Sequence changes in a nanobody directed at the protease Prp

The target is the ribosomal processing cysteine protease Prp from an Oscillospiraceae bacterium.

Target sequence: MITAVFYKKGSDFSGFRVSGHAGYDDHGFDIVCASVSSAVELTADLITDSFKFKAETEVADNAVTLKIAEISEENQKTASKIIEGLKVHLDFLGKSFERTIKTKISEV

Starting nanobody, numbered sequentially along the chain: DVQLVESGGGLVQPGGSLRLSCAASESIFSFGIMAWYRQGPGEQRELVAVIFFSGRTSYADSVKGRFTISRDNAKNMVYLLMSNLRPEDTAVYYCNRLWYDPWGQGTQVTVSS

Predicted starting complex, target first:
């Protein structure tokens, strides 16, 4: 199971941590693994490369963690919407492929 | 049948270098975020480095500044250039898609005088 924790500060998303294993198909055709990997990469690249927002990315414990660093209030709202998009997308994937993805919100 | 094949391991002296290769038989097997892991004797498998399909990289603190992950998407290849190797880098090294369960055979790296 893939676990996606979304960090929220007040009404704004401030980061995420995606970890675990999809376990949908062991023969290299795991569309859940591929879909989550693609969505996480897109979200991270939008934040750091396209918008060039300051963010910290950590790779540990089979997880990708991204946390928005100190940025303007306006940019925090934009980053929050980008991260929300990832959450909505993973929620839909988890409905289509039962018991593969779990999303959580963690208040910070 | 065999989706990802690691190679390039061997015996090397401390301070030496090795370049590991990961060959995917089809582009689907190296799509997305790719990673190198390692497992030392009696240890848990640990994530060493990741590379996004776009080329962005991230490293575990223990290898930062010494290891370089790279990829060639046209050839379905992922590489790990290991420099300034230490005895504690001794492990079986595995290449895989991030969050994917099945593992290949890996390639043994031994750093010893």
């Amino acid at each position: 199971m893939i676990t996606a924790v979304f960090y929220k500060k007040g009404s704004d998303f401030s980061g995420f941590r995606v970890s675990g294993h999809a376990g949908y198909d062991d023969h290299g055709f795991d569309i859940v693994c591929a879909s989550v990997s693609s969505a996480v990469e897109l979200t991270a690249d939008l934040i750091t490369d396209s918008f060039k927002f300051k963010a910290e990315t950590e790779v540990a414990d089979n997880a990708v963690t991204l946390k928005i660093a100190e940025i303007s209030e306006e940019n925090q709202k934009t980053a929050s919407k980008i991260i929300e998009g990832l959450k909505v997308h993973l929620d839909f994937l988890g409905k289509s492929f039962e018991r593969t993805i779990k999303t959580k919100i963690s208040e910070v | 049948d065999v989706q990802l094949v690691e190679s390039g391991g061997g015996l090397v002296q401390p301070g030496g270098s090795l370049r590991l290769s990961c060959a995917a038989s089809e582009s689907i097997f190296s799509f997305g975020i790719m990673a190198w892991y390692r497992q030392g004797p009696g240890e848990q498998r640990e994530l060493v480095a990741v590379i996004f399909f776009s080329g962005r990289t991230s490293y575990a603190d223990s290898v930062k500044g010494r290891f370089t992950i790279s990829r060639d998407n046209a050839k379905n290849m992922v590489y790990l250039l290991m420099s300034n190797l230490r005895p504690e880098d001794t492990a079986v090294y595995y290449c895989n898609r991030l969050w994917y369960d099945p593992w290949g055979q890996g390639t043994q790296v031994t750093v010893s005088s």

All structures, and the effects of each sequence change, are inferred from computational predictions rather than measured.

Candidate 1. With tyrosine in place of binder Phe31 and lysine in place of Phe52, predicted affinity turns out far lower. The original rings rest against target Ala34 and against Glu41 and Ala44, respectively. The candidate cannot be placed reliably, so contacts do not reveal which change is responsible. The starting nanobody remains the working design.

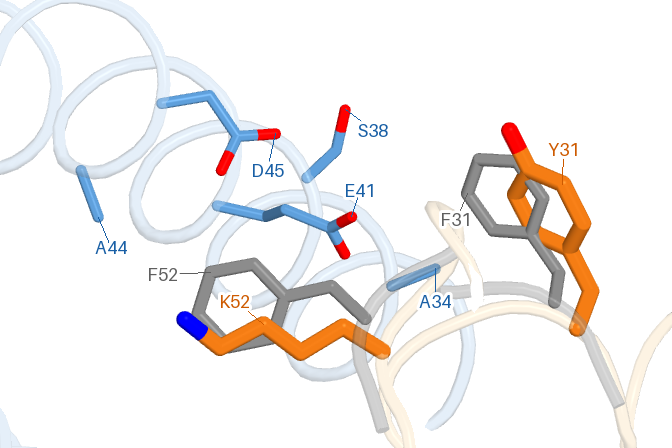
Lysine in place of Phe52 and tyrosine in place of Phe31, with old side chains gray, new ones orange, and target residues including Ala34, Glu41 and Ala44 blue. In every panel, a dashed line is a polar contact in that particular model; the description keeps to bonds found in a majority of the models.

Candidate 2. With asparagine in place of Gly32, arginine in place of Ser54, threonine in place of Ser58 and phenylalanine in place of Trp99, the modelled interface is better than the working design's. In a shifted pose, Asn32 meets target Ala34, and Arg54 turns a hydrogen bond with target Asp45 into a salt bridge. Phe99 keeps target Val18 and Val36, gains Ile2 and gives up Val40 and Val64, while Thr58 only grazes target Val59. All four changes are carried forward.

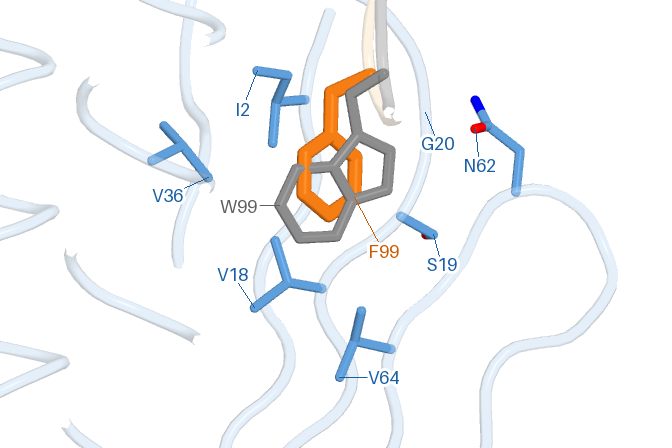
Phenylalanine in place of Trp99, among target Ile2, Val18, Val36 and Val64.

Candidate 3. Restoring glycine in place of Asn32 and serine in place of Arg54 gives much weaker computed binding. The packing against target Ala34 and the salt bridge to Asp45 both disappear. At least one of these two binder residues therefore appears important, although the paired reversal cannot separate them.

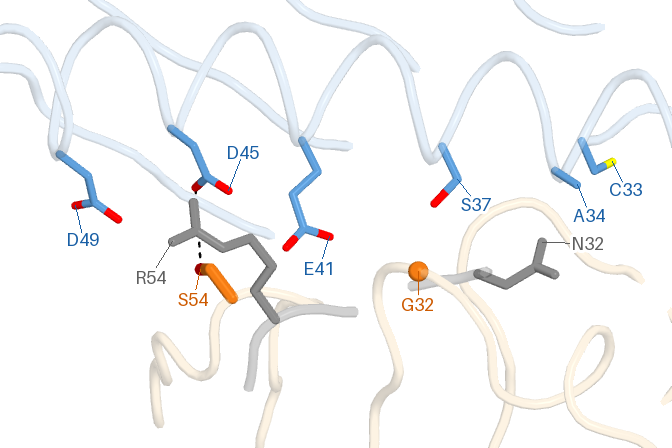
Serine in place of Arg54 and glycine in place of Asn32, near target Ala34, Glu41 and Asp45.

Candidate 4. Serine in place of Phe52, isoleucine in place of Phe53, lysine in place of Arg54 and aspartate in place of Thr58 are together predicted to be detrimental. Lys54 preserves the salt bridge to target Asp45, and Ile53 adds packing. Ser52 hydrogen-bonds to target Glu41 but no longer covers Glu41 and Val59 as the ring does, a loss that may outweigh the gains.

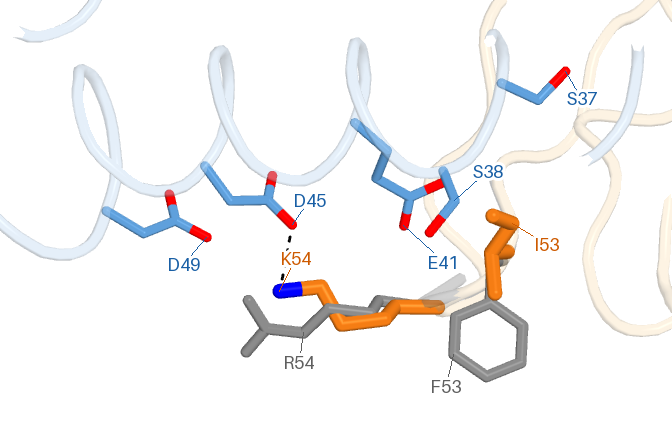
Lysine in place of Arg54 and isoleucine in place of Phe53, near target Ser38, Glu41 and Asp45.

Candidate 5. With leucine in place of Ile33 and phenylalanine in place of Leu98, predicted affinity turns out higher. Whereas Leu98 touches target Val59, the larger ring reaches Val18, Ser19, Ala63 and Val64, plausibly filling this largely nonpolar strand surface better. Leu33 adds packing against target Ser37, and framework residues Arg45 and Leu47 gain backbone hydrogen bonds to target Asn62. Both changes join the working design.

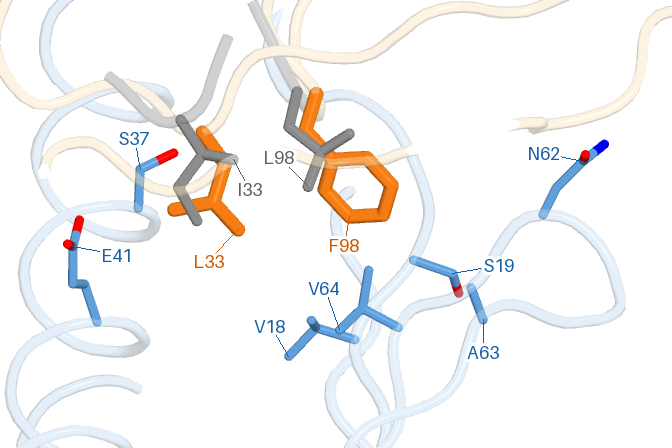
Phenylalanine in place of Leu98 and leucine in place of Ile33, with target Val18, Ser37, Ala63 and Val64.

Candidate 6. With glutamate in place of Leu33 and tyrosine in place of Arg56, the interface is expected to be far worse, and no dependable pose emerges. In the working design, Leu33 lies against target Ser37, and Arg56 engages target Ala44, Asp45 and Thr48. Adding a negative charge while removing a positive one probably suits this acidic helix poorly.

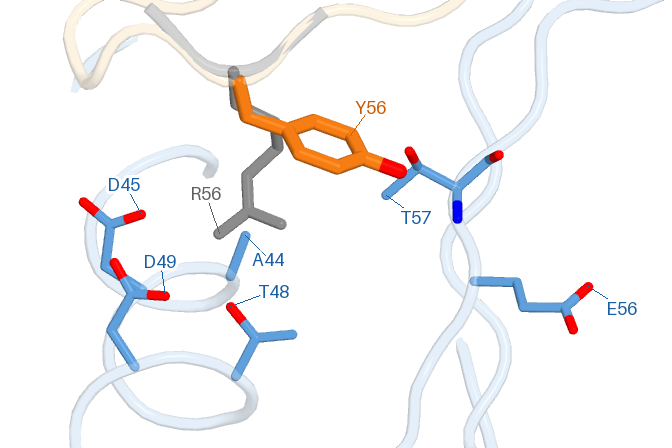
Tyrosine in place of Arg56, overlaid on the working design's pose beside target Ala44, Asp45 and Thr48.

Candidate 7. For tryptophan in place of both Arg97 and Phe99, computed binding is much weaker. Position 97 loses its salt bridge to target Asp30 and finds no lasting partner. Trp99 contacts a broad patch, but the pose moves and the framework's backbone bonds to target Asn62 are lost. Larger side chains need not make a better overall fit.

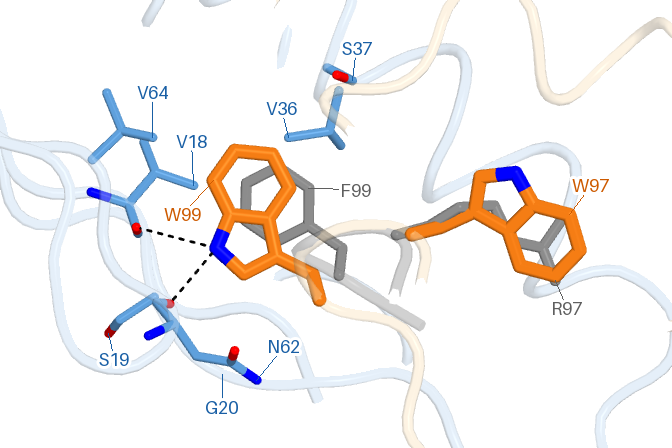
Tryptophan in place of Phe99 and Arg97, with target Val18, Val36, Asn62 and Val64.

Candidate 8. Isoleucine in place of Leu33 and serine in place of Arg54 are predicted to impair binding. In the working design, Arg54 now bridges to both Asp45 and Asp49 of the target, whereas serine bonds only to Glu41. Ile33 lacks the backbone bond to target Ser37, and the pose shifts. Lost charge pairing is a plausible cause, consistent with candidate 3.

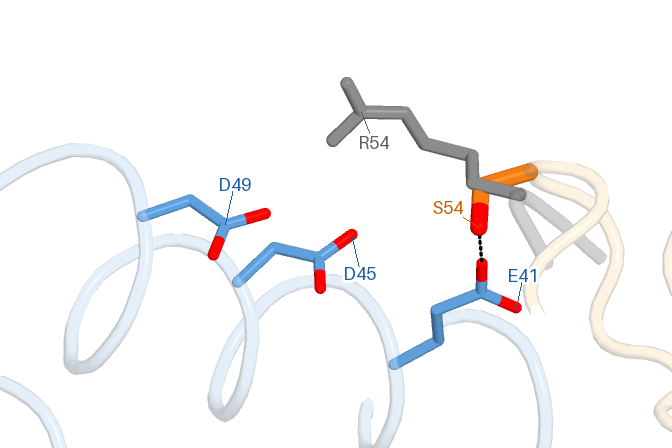
Serine in place of Arg54, beside target Glu41, Asp45 and Asp49.

Candidate 9. With lysine in place of Phe52 and tryptophan in place of Phe98, predicted affinity falls sharply, leaving the binding geometry uncertain. Tryptophan may be too bulky for the site by target Val18 and Val64. However, Lys52 also appears in candidate 1, so losing the ring against target Glu41 may be costly even when its replacement offers a complementary charge.

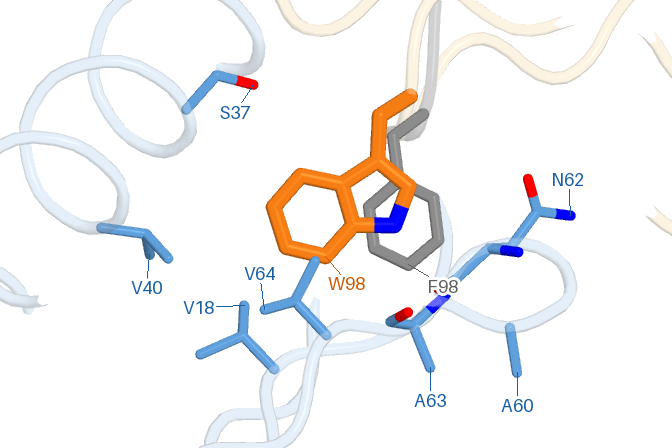
Tryptophan in place of Phe98, among target Val18, Ala63 and Val64.

Candidate 10. With tyrosine in place of Leu33, aspartate in place of Arg54, lysine in place of Arg97 and tyrosine in place of Phe99, the modelled interface is far worse. No trustworthy arrangement is found. Repulsion between Asp54 and target Asp45 and Asp49 is a reasonable suspicion, but the other changes may contribute.

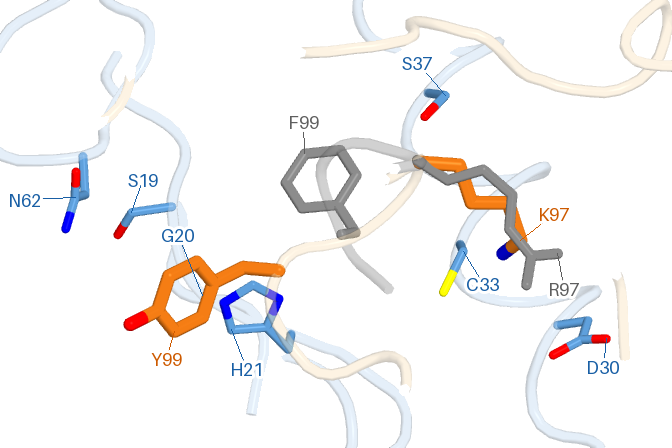
Tyrosine in place of Phe99 and lysine in place of Arg97, overlaid on the working design's pose near target His21, Asp30 and Cys33.

Candidate 11. For tyrosine in place of Phe99 and asparagine in place of Tyr100, computed binding is weaker. Tyr99 retains most of the phenylalanine's contacts, while Asn100 loses the packing against target Cys33 and the backbone bond to His21. The framework's backbone bonds to target Asn62 also vanish. These losses, or a hydroxyl in nonpolar surroundings at position 99, could explain the decline.

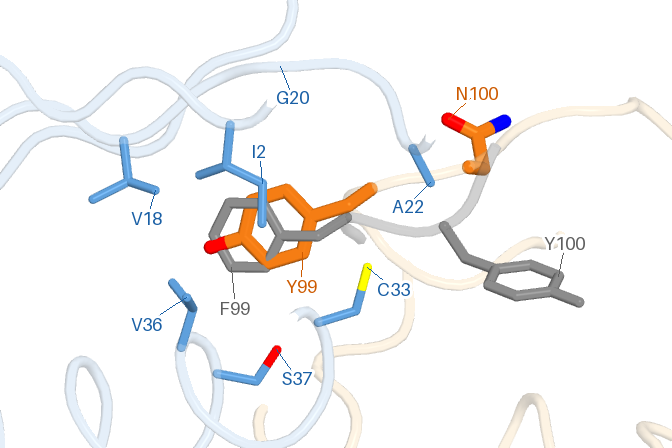
Tyrosine in place of Phe99 and asparagine in place of Tyr100, with target Ile2, Val18, Cys33 and Val36.

Candidate 12. Isoleucine in place of Leu33, serine in place of Phe53, asparagine in place of Thr58 and leucine in place of Phe98 are predicted to be strongly detrimental. Leu98 merely brushes the target, Ile33 loses its backbone bond to target Ser37, and Asn58 lacks threonine's hydrogen bond to target Thr57. A new bond from Ser53 to target Glu41 apparently cannot compensate.

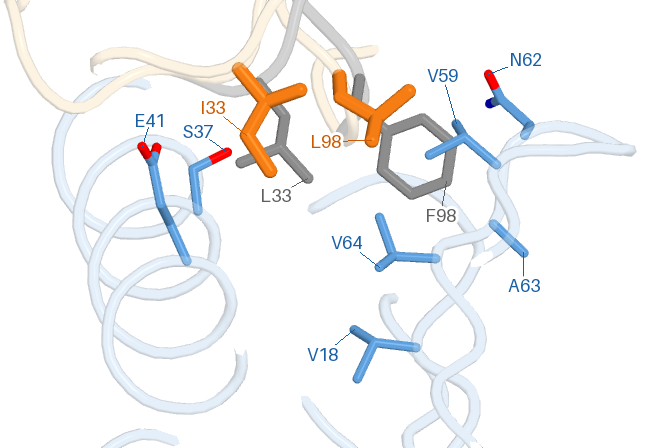
Leucine in place of Phe98 and isoleucine in place of Leu33, with target Val18, Ser37, Val59 and Val64.

Candidate 13. With glutamine in place of Leu33, lysine in place of Phe53, aspartate in place of Phe98 and leucine in place of Asp101, predicted affinity is far lower. The new contacts cannot be assigned with confidence. In the old pose, Asp98 would put a charge against target Val18, Ala63 and Val64, probably at a high cost in lost hydration.

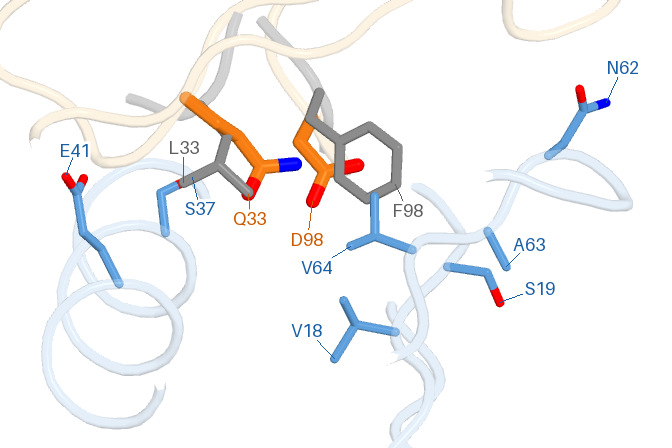
Aspartate in place of Phe98 and glutamine in place of Leu33, overlaid on the working design's pose near target Val18, Ser37 and Val64.

Candidate 14. With leucine in place of binder Tyr59 and arginine in place of Tyr100, the modelled interface is about equal to the working design's. Arg100 keeps contact with target Cys33, forms a salt bridge to Asp30 and bonds to the backbone of Gly23 and Asp26. Lost backbone bonds to target His21 and Asn62 may offset these gains. Binder position 59 stays peripheral, and neither change is kept.

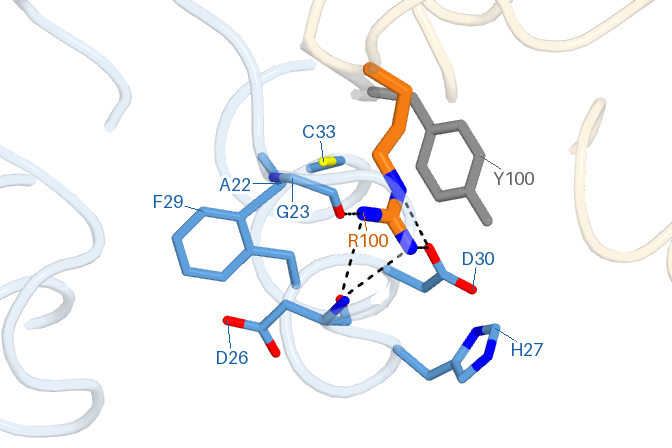
Arginine in place of Tyr100, near target Gly23, Asp26, Asp30 and Cys33.

Candidate 15. For methionine in place of Phe53 and histidine in place of Tyr59, computed binding is essentially unaltered. Met53 keeps the backbone bond to target Glu41, which needs no particular side chain, and adds packing along that helix. Meanwhile, binder Asn32 leaves target Ala34, and His59 hardly reaches the target. The working design stands.

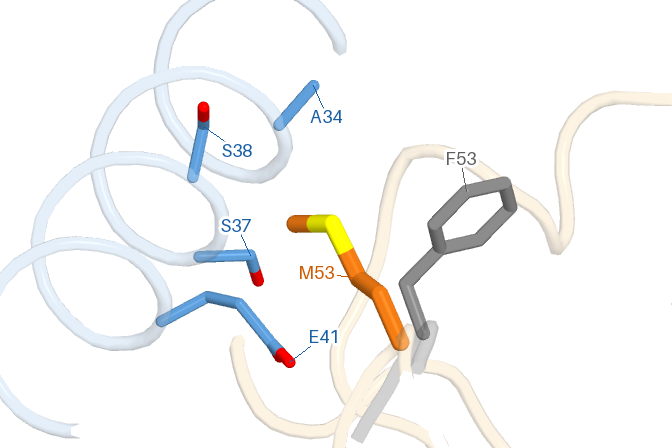
Methionine in place of Phe53, beside target Ser37, Ser38 and Glu41.

Candidate 16. Lysine in place of Arg56 and methionine in place of Phe99 are predicted to weaken binding. Lys56 still engages target Asp45 and Thr48, gaining Asp49 but losing Ala44. Met99 reaches target Ile2, Val18 and Val36 but not Cys33 or Ser37, and binder Leu33 loses its backbone bond. A flexible chain may fill this pocket less well than a ring.

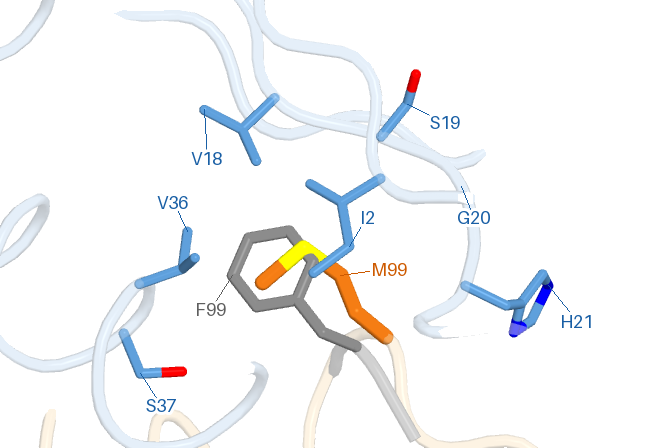
Methionine in place of Phe99, among target Ile2, Val18, Gly20 and Val36.

Candidate 17. With lysine in place of Arg97, serine in place of Phe98, tryptophan in place of Phe99 and phenylalanine in place of Tyr100, predicted affinity drops steeply. This altered CDR3 loop yields no credible pose. Serine probably leaves the surface at target Val18 and Val64 uncovered, although its effect is not isolated.

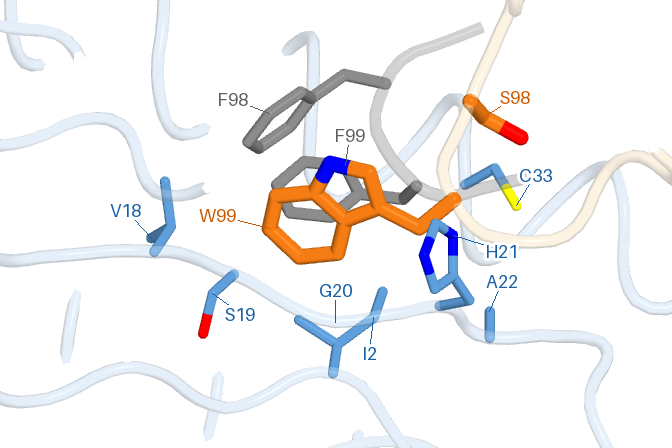
Tryptophan in place of Phe99 and serine in place of Phe98, overlaid on the working design's pose near target Ile2, Val18 and Cys33.

Candidate 18. With glycine in place of Phe31 and asparagine in place of Asp101, the modelled interface is better than the working design's. Asp101 rests against target His21 and Gly23, whereas Asn101 hydrogen-bonds to His21 and packs against it and Tyr24. A neutral amide may suit a loop that also carries target Asp26. Binder Tyr100 loses its backbone bond to target His21. Position 31 makes only marginal contact before and after, so contacts do not explain any contribution from glycine. Both changes are kept.

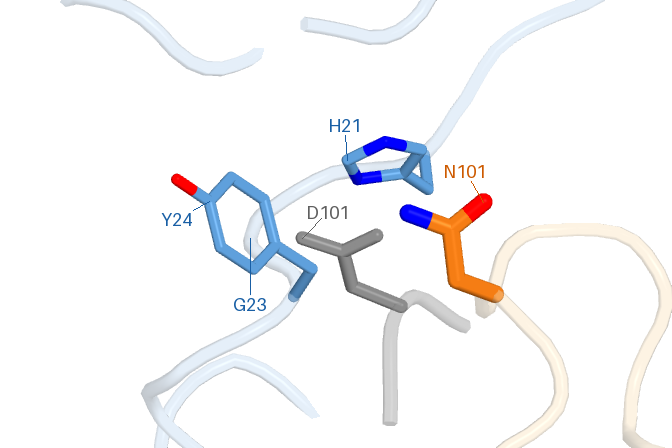
Asparagine in place of Asp101, beside target His21, Gly23 and Tyr24.

Candidate 18 is the best design overall, adding its changes to those of candidates 2 and 5. Its interface is modelled with confidence, and it is predicted to bind far better than the starting nanobody.

Final sequence: DVQLVESGGGLVQPGGSLRLSCAASESIFSGNLMAWYRQGPGEQRELVAVIFFRGRTTYADSVKGRFTISRDNAKNMVYLLMSNLRPEDTAVYYCNRFFYNPWGQGTQVTVSS

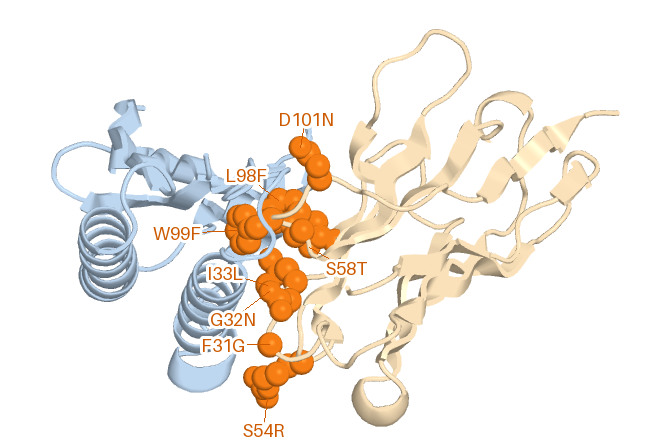
The final complex, with the target pale blue, the binder pale orange and side chains that differ from the start as orange spheres.

The predictions favor a binder with phenylalanines at positions 98 and 99, covering the nonpolar surface formed by target Ile2, Val18, Val36, Ala63 and Val64. Around this core they favor positive charges, with Arg54 and Arg56 facing the helix bearing target Asp45 and Asp49, and Arg97 facing target Asp30. Binder Asn32, Leu33 and Phe52 pack along that helix, Thr58 bonds to target Thr57, and neutral, polar Asn101 meets target His21. Binder positions 53 and 59 appear tolerant, and position 100 accepts tyrosine or arginine, both long enough to reach target Cys33.

Because the changes come in groups, individual preferences remain inferences. The predictions disfavor designs with smaller, polar or bulkier replacements at binder positions 98 and 99, lysine or serine at 52, polar residues at 33, or loss of the positive charges at 54, 56 and 97.